The binder covers a patch of β-strands and adjoining loops on a TonB C-terminal domain-containing protein from Bacteroidota. The surface mixes nonpolar side chains with a row of glutamates, and the binder, a minibinder of 84 residues, meets it with a short strand, a loop and its fourth helix.

Target sequence: MIKKGILFVSILTMIISSPVNLDAQCKQFAKKSCKTGLTPYQHDGNYHAALLIEGEEAELYKTFYSDTDYRVGVCGANNLAYIEFKVIDSNGKVLYDNKLHDYEWKWDFILESSQQLKILVKVPVPSGQVEEPKEGCVAIMFGFRDS

Starting binder: QVEYYLSILGKVAPDGPESPEEELEEIRRALEELERIVRFAPEKFKKLREQLEILEQSKTPEEYAAKRHELRKSAATLRRALAQ

The two are predicted to dock like this:
């Protein structure tokens, strides 16, 4: 009786004591909290997510093809201030800066020519004094549809 | 100048760095430049240098990511101190 109970507890302890992969947590965040915002765009199957600390930047390069309708969205955990992002073309021109659009989390676009774009994300530091920098998951989500 | 080097310490590639060796060199240079410019926080720079040494000795991508995160936390604290 007691030996069987100890065995079950040991098994459960090993399972729950397994280290949680921070990358897996933020990809789960993207799946649970961000993916539905892509509708009606079809998700591209990638979860570009990371745990970011206030003041940090993330960048991602991705090739986009002409004549496809794309959605890009940047989604952050609720404990972070509104996430900033820019979409920058291969010539360095800023195509979209969400700060100029009331911190909108997504942008829809069609390119005239295929090119690599840079998605630059920044977690703002809130004004005022805080004791410790906050951190939370941030995801860059991509969707497409036929135009 | 200080913001540029701070951004290097906290730069994140969501899919991981393409070259950890190049990232480590970039971090090393940024720390050297920040320490040269910012002279009032020697203990914070000692901690950052020690964290970089540990990061350089990482054996797996998972260990690298964990140690990179610890260095990022220390850099974020430094960023906050410099903003005041």
């Amino acid at each position: 009786m007691i030996k069987k109970g100890i065995l079950f507890v040991s098994i459960l302890t090993m399972i729950i004591s397994s280290p949680v992969n921070l990358d897996a947590q933020c990809k789960q965040f993207a799946k649970k909290s961000c993916k539905t915002g892509l509708t009606p765009y079809q998700h591209d199957g990638n979860y570009h997510a990371a745990l970011l600390i206030e003041g940090e930047e993330a960048e991602l390069y991705k090739t986009f093809y002409s004549d496809t309708d794309y959605r890009v969205g940047v989604c952050g955990a609720n404990n972070l201030a509104y996430i900033e992002f820019k979409v920058i073309d291969s010539n360095g021109k800023v195509l979209y800066d969400n700060k100029l659009h009331d911190y909108e989390w997504k942008w829809d676009f069609i390119l005239e020519s295929s090119q690599q774009l840079k998605i630059l994300v920044k977690v703002p530091v809130p004004s005022g004094q805080v004791e410790e920098p906050k951190e939370g998951c941030v995801a860059i989500m991509f969707g497409f549809r036929d135009s | 100048q200080v913001e540029y080097y701070l951004s290097i310490l906290g730069k994140v590639a969501p899919d991981g760095p393409e070259s950890p060796e190049e990232e480590l060199e970039e971090i090393r240079r940024a720390l050297e430049e920040l320490e040269r410019i910012v002279r009032f926080a020697p203990e914070k720079f000692k901690k950052l240098r020690e964290q970089l040494e540990i990061l350089e000795q990482s054996k797996t991508p998972e260990e690298y990511a964990a140690k990179r995160h610890e260095l990022r936390k220390s850099a974020a604290t430094l960023r906050r101190a410099l903003a005041q």

At the outset, binder Val12 pairs its backbone with target Glu57 and Glu59, and the following loop brings Pro14 and Asp15 up to target His48. From the helix, His69, Arg72 and Lys73 face target Leu51, Ile53, Glu56 and Glu135, while Ala76 and Arg80 lie by target Pro133. All structures and binding outcomes here are computed, and none has been checked by experiment. Every mutation is in the binder and is made on the incumbent, the best design so far.

Consider lysine 11 to histidine. Relative to the starting design, the predicted affinity for the target is lowered. On the binder's strand, Lys11 only grazes target Glu57 and Glu59, whereas histidine rests against Glu59 and hydrogen-bonds to it. The closer contact does not explain the loss, though giving up a positive charge beside glutamates may matter.

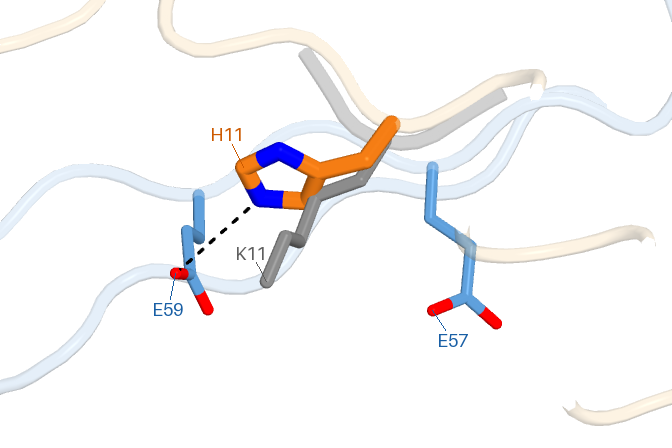
Lysine 11 to histidine beside target Glu57 and Glu59, with the old side chain gray, the new one orange and target residues blue. The close-ups each come from a single predicted structure, whose polar contacts are dashed; a bond that most other predictions lack is treated as absent in the text.

With arginine 72 to asparagine and lysine 73 to arginine, predicted binding deteriorates. Arg72 forms a salt bridge with target Glu56 and a hydrogen bond to the backbone of Leu51; the shorter, neutral asparagine hydrogen-bonds to Glu56 but keeps neither interaction. Arg73 still lies on target Ile53 and adds a salt bridge to Glu135. The loss at 72 plausibly outweighs that addition, but the mutations are not separated.

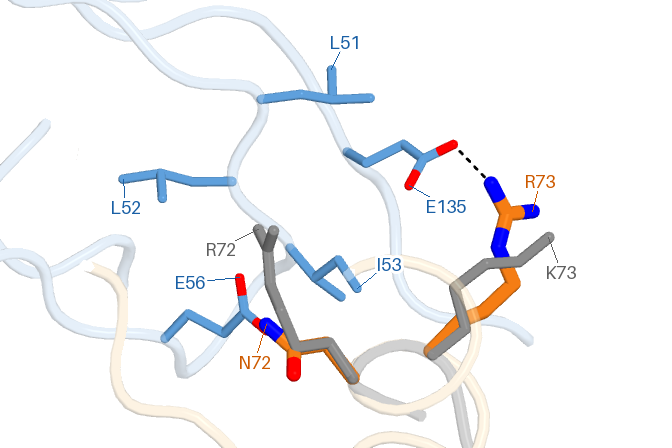
Arginine 72 to asparagine and lysine 73 to arginine, with target Leu51, Ile53, Glu56 and Glu135.

Judged against the incumbent, the design combining histidine 69 to lysine with arginine 72 to alanine has a far looser predicted hold. It cannot be placed reliably on the target, so only the old contacts can guide us. His69 covers target Leu51 and Ile53 and hydrogen-bonds to Glu135, and alanine cannot replace the polar contacts of Arg72. Disturbing both may unseat the helix.

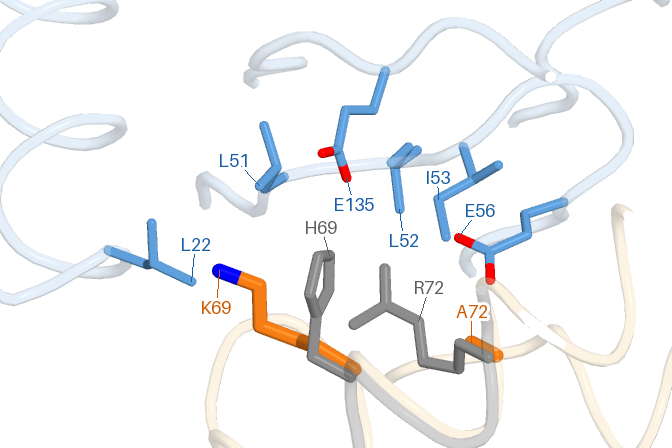
Histidine 69 to lysine and arginine 72 to alanine, laid onto the earlier design's pose near target Leu51, Ile53, Glu56 and Glu135.

Take proline 14 to glutamate together with arginine 80 to alanine. The computed affinity is lowered. Pro14 lies against target His48 and Ala58, while glutamate hydrogen-bonds to His48 and the backbone of Ala49. Ala80 gives up the salt bridge to target Glu54 and the contact with Pro133. The binder also shifts, and Val12 loses its backbone pairing with the target strand, a disruption that either mutation could cause.

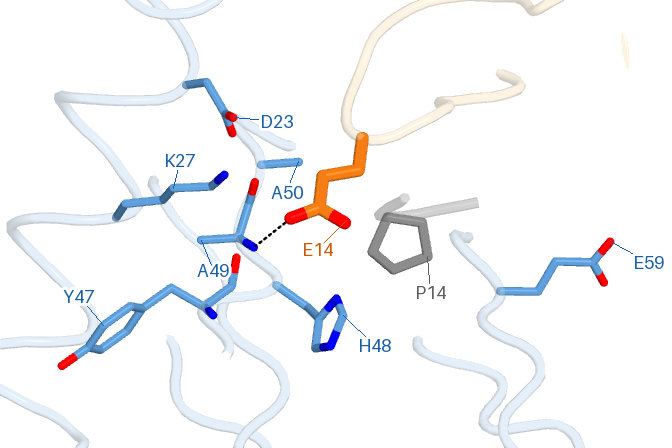
Proline 14 to glutamate, with target His48, Ala49, Ala50 and Glu59.

For valine 12 to arginine with proline 14 to tyrosine, modelled binding deteriorates. Tyrosine reaches much further than proline, touching target Ala49, Ala50, Leu60 and Ile140 among others, and hydrogen-bonds to the backbones of Glu59 and Val138. Arg12 gains a salt bridge to target Asp23 but loses valine's contact with Leu52 and its backbone bond to Glu57. Binder Arg72 also lets go of Leu51. The wider contact may come at the expense of fit, though I cannot assign the cost to either mutation.

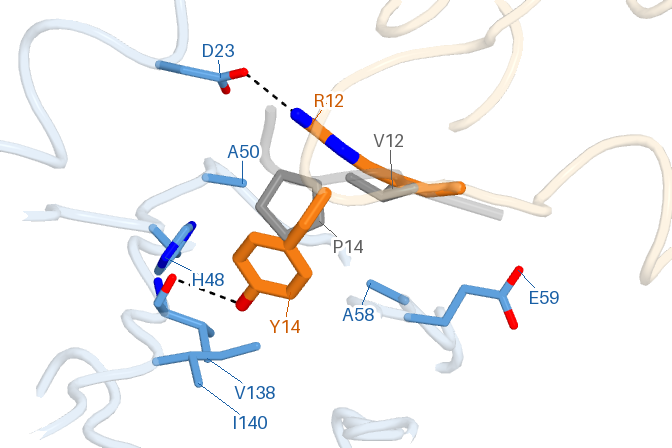
Valine 12 to arginine and proline 14 to tyrosine, among target Asp23, His48, Ala50, Glu59, Val138 and Ile140.

Against the incumbent, the proline 14 to isoleucine variant has a far firmer predicted hold. Where proline touches only target His48 and Ala58, isoleucine settles into a largely nonpolar pocket made by His48, Ala49, Ala50, Leu60 and Ile140. It also has the backbone NH that proline lacks, and the main chain now hydrogen-bonds to target Glu59. Burying a compact hydrophobic group while extending the strand pairing probably accounts for the gain. This design becomes the incumbent.

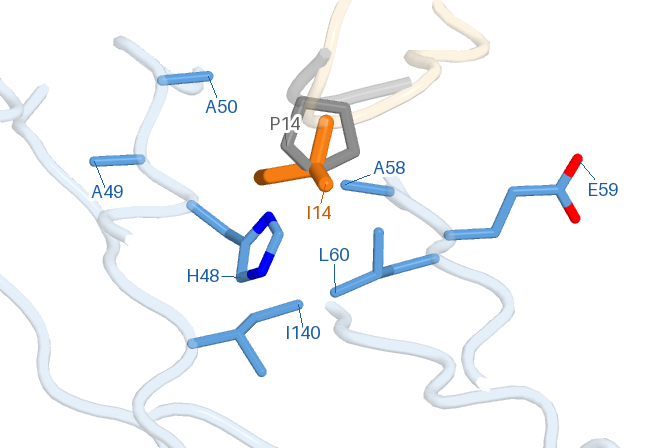
Proline 14 to isoleucine, with target His48, Ala49, Ala50, Glu59, Leu60 and Ile140.

Consider isoleucine 14 to phenylalanine along with alanine 76 to aspartate. The predicted affinity is greatly lowered, and no dependable model of the complex emerges. A rigid ring may fit poorly where isoleucine sits, and aspartate puts a charge where Ala76 meets the nonpolar ring of target Pro133. Either could be responsible.

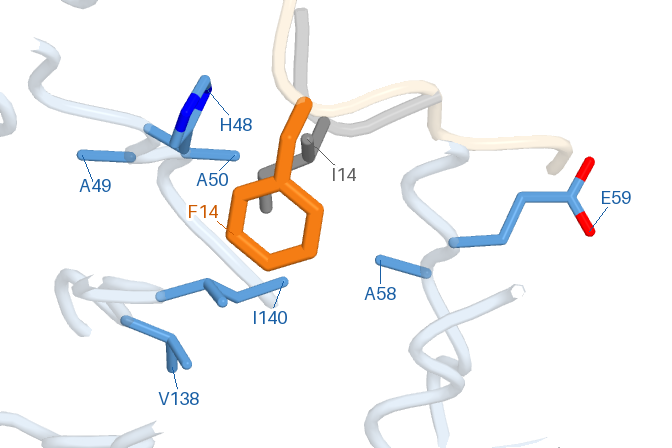
Isoleucine 14 to phenylalanine, with target His48, Ala49, Ala50, Val138 and Ile140.

With aspartate 15 to asparagine, predicted binding deteriorates sharply. Asp15, in the binder's loop, lies against target His48 and hydrogen-bonds to it, but asparagine merely brushes His48 and Leu60. Next door, Ile14 slips away from target Ala49 and Ala50 toward Ala58. Since the two side chains are almost the same size, I infer that the carboxylate matters, both as a partner for the histidine and as a brace for Ile14.

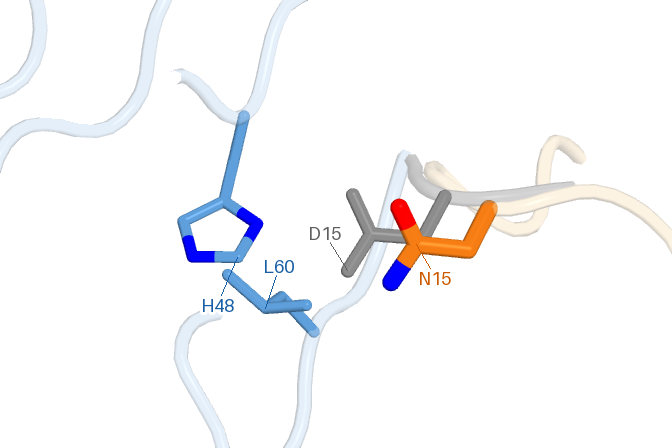
Aspartate 15 to asparagine, beside target His48 and Leu60.

Judged against the incumbent, the isoleucine 14 to asparagine variant's computed hold is far looser. Its position on the target is too uncertain to read contacts from. Asparagine still has a backbone NH, so that alone is evidently insufficient; the likely problem is a polar amide where isoleucine is buried against target Ala50, Leu60 and Ile140.

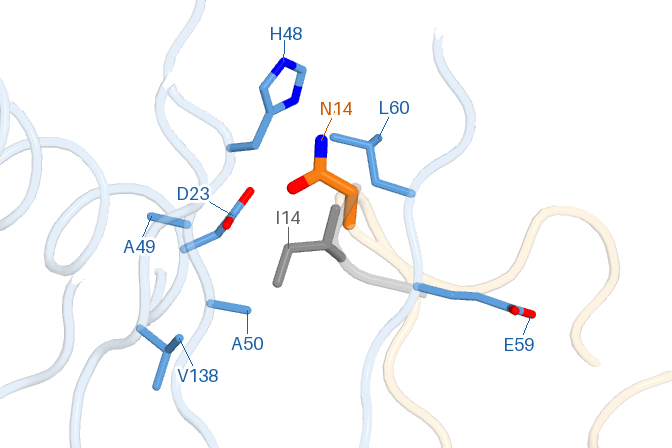
Isoleucine 14 to asparagine, with target His48, Ala49, Ala50 and Leu60.

Take arginine 79 to lysine. The predicted affinity is neither appreciably raised nor lowered. In the incumbent, this helix arginine lies near the like charge of target Lys122, whereas lysine hydrogen-bonds to the backbone of Gly55. The position seems to accept either long basic side chain, and Arg79 stays.

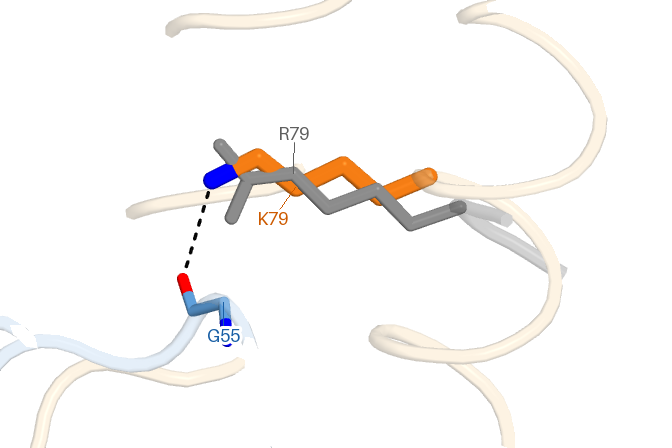
Arginine 79 to lysine, next to target Gly55.

For serine 19 to aspartate with lysine 73 to arginine, modelled binding improves. Neither residue at loop position 19 makes a lasting contact with the target. Arg73 keeps lysine's contact with target Ile53 and again forms a salt bridge to Glu135, this time with Arg72 intact. That bridge is the visible explanation, although an indirect contribution from Asp19 cannot be excluded. Both mutations are carried forward.

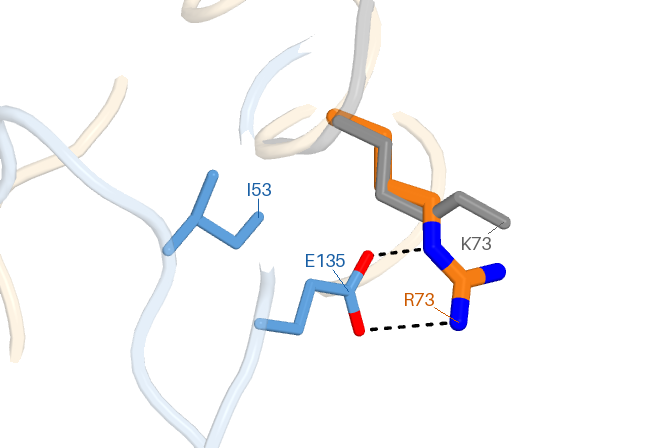
Lysine 73 to arginine, with target Ile53 and Glu135.

Compared with this incumbent, the design with glycine 10 to asparagine and lysine 11 to histidine has a firmer predicted hold. Gly10, at the end of the first helix, scarcely reaches the target. Asparagine hydrogen-bonds to target Glu56 and makes a backbone bond to Glu57, while His11 again bonds to Glu59. Binder His69 also closes against target Glu135. Because His11 alone is unfavorable in the starting design, I suspect Asn10 or the combination, but the background has changed and Asn10 is never added alone. Both join the incumbent.

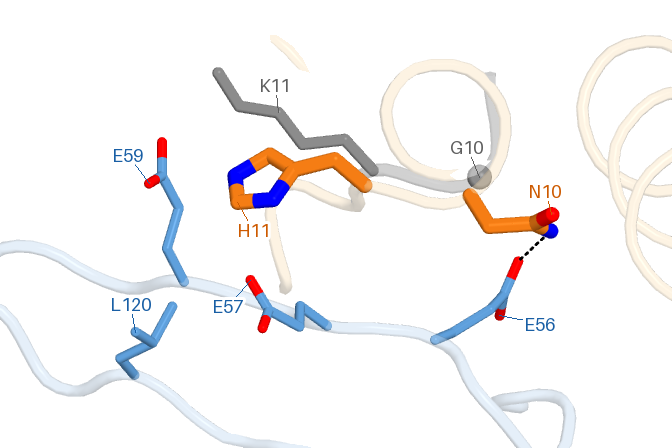
Glycine 10 to asparagine and lysine 11 to histidine, along target Glu56, Glu57 and Glu59.

Consider arginine 72 to aspartate. The computed affinity is greatly lowered. The salt bridge to target Glu56 gives way to a close approach of like charges, and the bond from position 72 to the Leu51 backbone disappears. Binder Asn10 loses its hydrogen bond to Glu56 too. New bonds from His69 and Arg80 to the target backbone apparently cannot compensate, which fits the earlier losses in designs lacking Arg72.

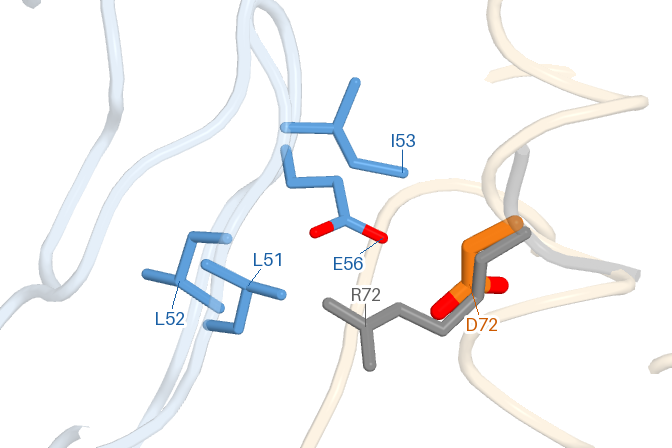
Arginine 72 to aspartate, with target Leu51, Ile53 and Glu56.

With arginine 80 to glutamate, predicted binding deteriorates. Glutamate still touches target Pro133 but forfeits the salt bridge to Glu54. Further off, binder Asn10 loses its backbone bond to Glu57 and Ile14 loses contact with Ala50. A positive charge at this end of the helix probably helps seat the whole binder.

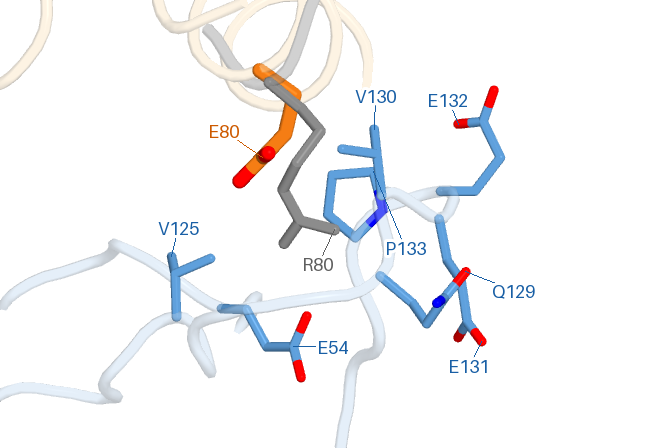
Arginine 80 to glutamate, with target Glu54, Val130 and Pro133.

Judged against the incumbent, the design pairing aspartate 15 to glutamine with threonine 77 to isoleucine has a far looser modelled hold. Glutamine leaves target His48 for Leu60 and the backbone of Tyr61. On the helix, Ile77 rests on target Pro133, which threonine only skims. Ile14 again withdraws from Ala49 and Ala50, just as with asparagine at 15, so losing the aspartate is the likelier cause, though Ile77 is untested alone.

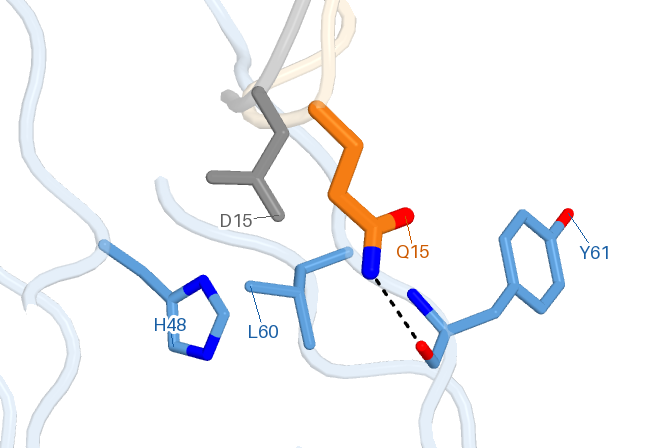
Aspartate 15 to glutamine, with target His48, Leu60 and Tyr61.

Take asparagine 10 to tyrosine. The predicted affinity is greatly lowered. Tyrosine keeps the backbone bond to target Glu57 and lies across Glu56 and Glu57, but the hydrogen bond to Glu56 is gone. A bulky ring may suit this acidic edge less well than a small amide, although the contacts only partly explain so large a drop.

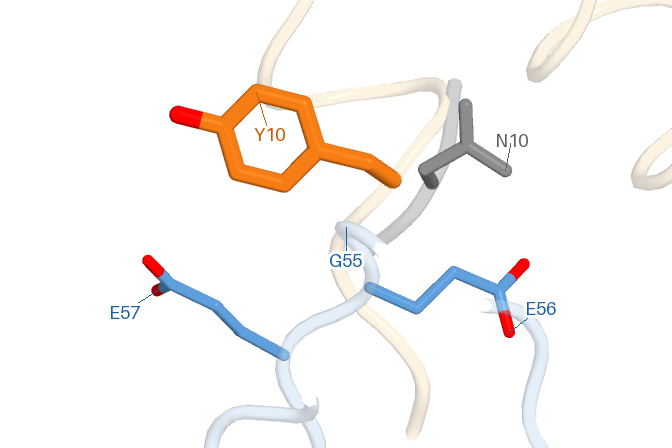
Asparagine 10 to tyrosine, beside target Gly55, Glu56 and Glu57.

The best design overall carries glycine 10 to asparagine, lysine 11 to histidine, proline 14 to isoleucine, serine 19 to aspartate and lysine 73 to arginine. It is predicted to bind far better than the start, with a confidently modelled interface.

Final binder: QVEYYLSILNHVAIDGPEDPEEELEEIRRALEELERIVRFAPEKFKKLREQLEILEQSKTPEEYAAKRHELRRSAATLRRALAQ

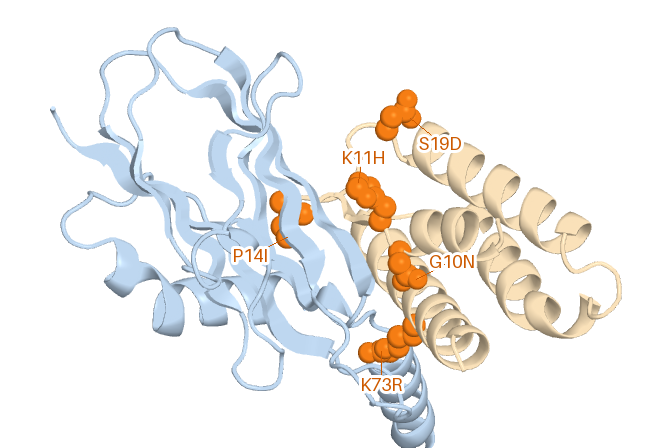
The final complex, with the target pale blue, the binder pale orange and the side chains that differ from the start as orange spheres.

The predictions favor a binder that pairs its backbone with target Glu57 and Glu59, keeps Val12 against Leu52 and Ala58, and places a branched hydrophobic residue, here Ile14, in the pocket by Ala50, Leu60 and Ile140. They favor aspartate at binder position 15 to hold target His48, and a small hydrogen-bonding side chain at 10 for Glu56. His11 is supported only in the company of Asn10.

Along the helix, the models prefer positive charges facing the target's glutamates: Arg72 for Glu56, Arg80 for Glu54 and probably Arg73 for Glu135. His69 over target Leu51 and Ile53 and the small Ala76 against Pro133 are worth keeping, though neither is tested alone, and position 79 accepts arginine or lysine. The predictions argue against acidic residues at 72 or 80, neutral amides at 15, a polar side chain at 14 and tyrosine at 10. Aromatic rings at 14 also look doubtful, but appear only alongside other mutations.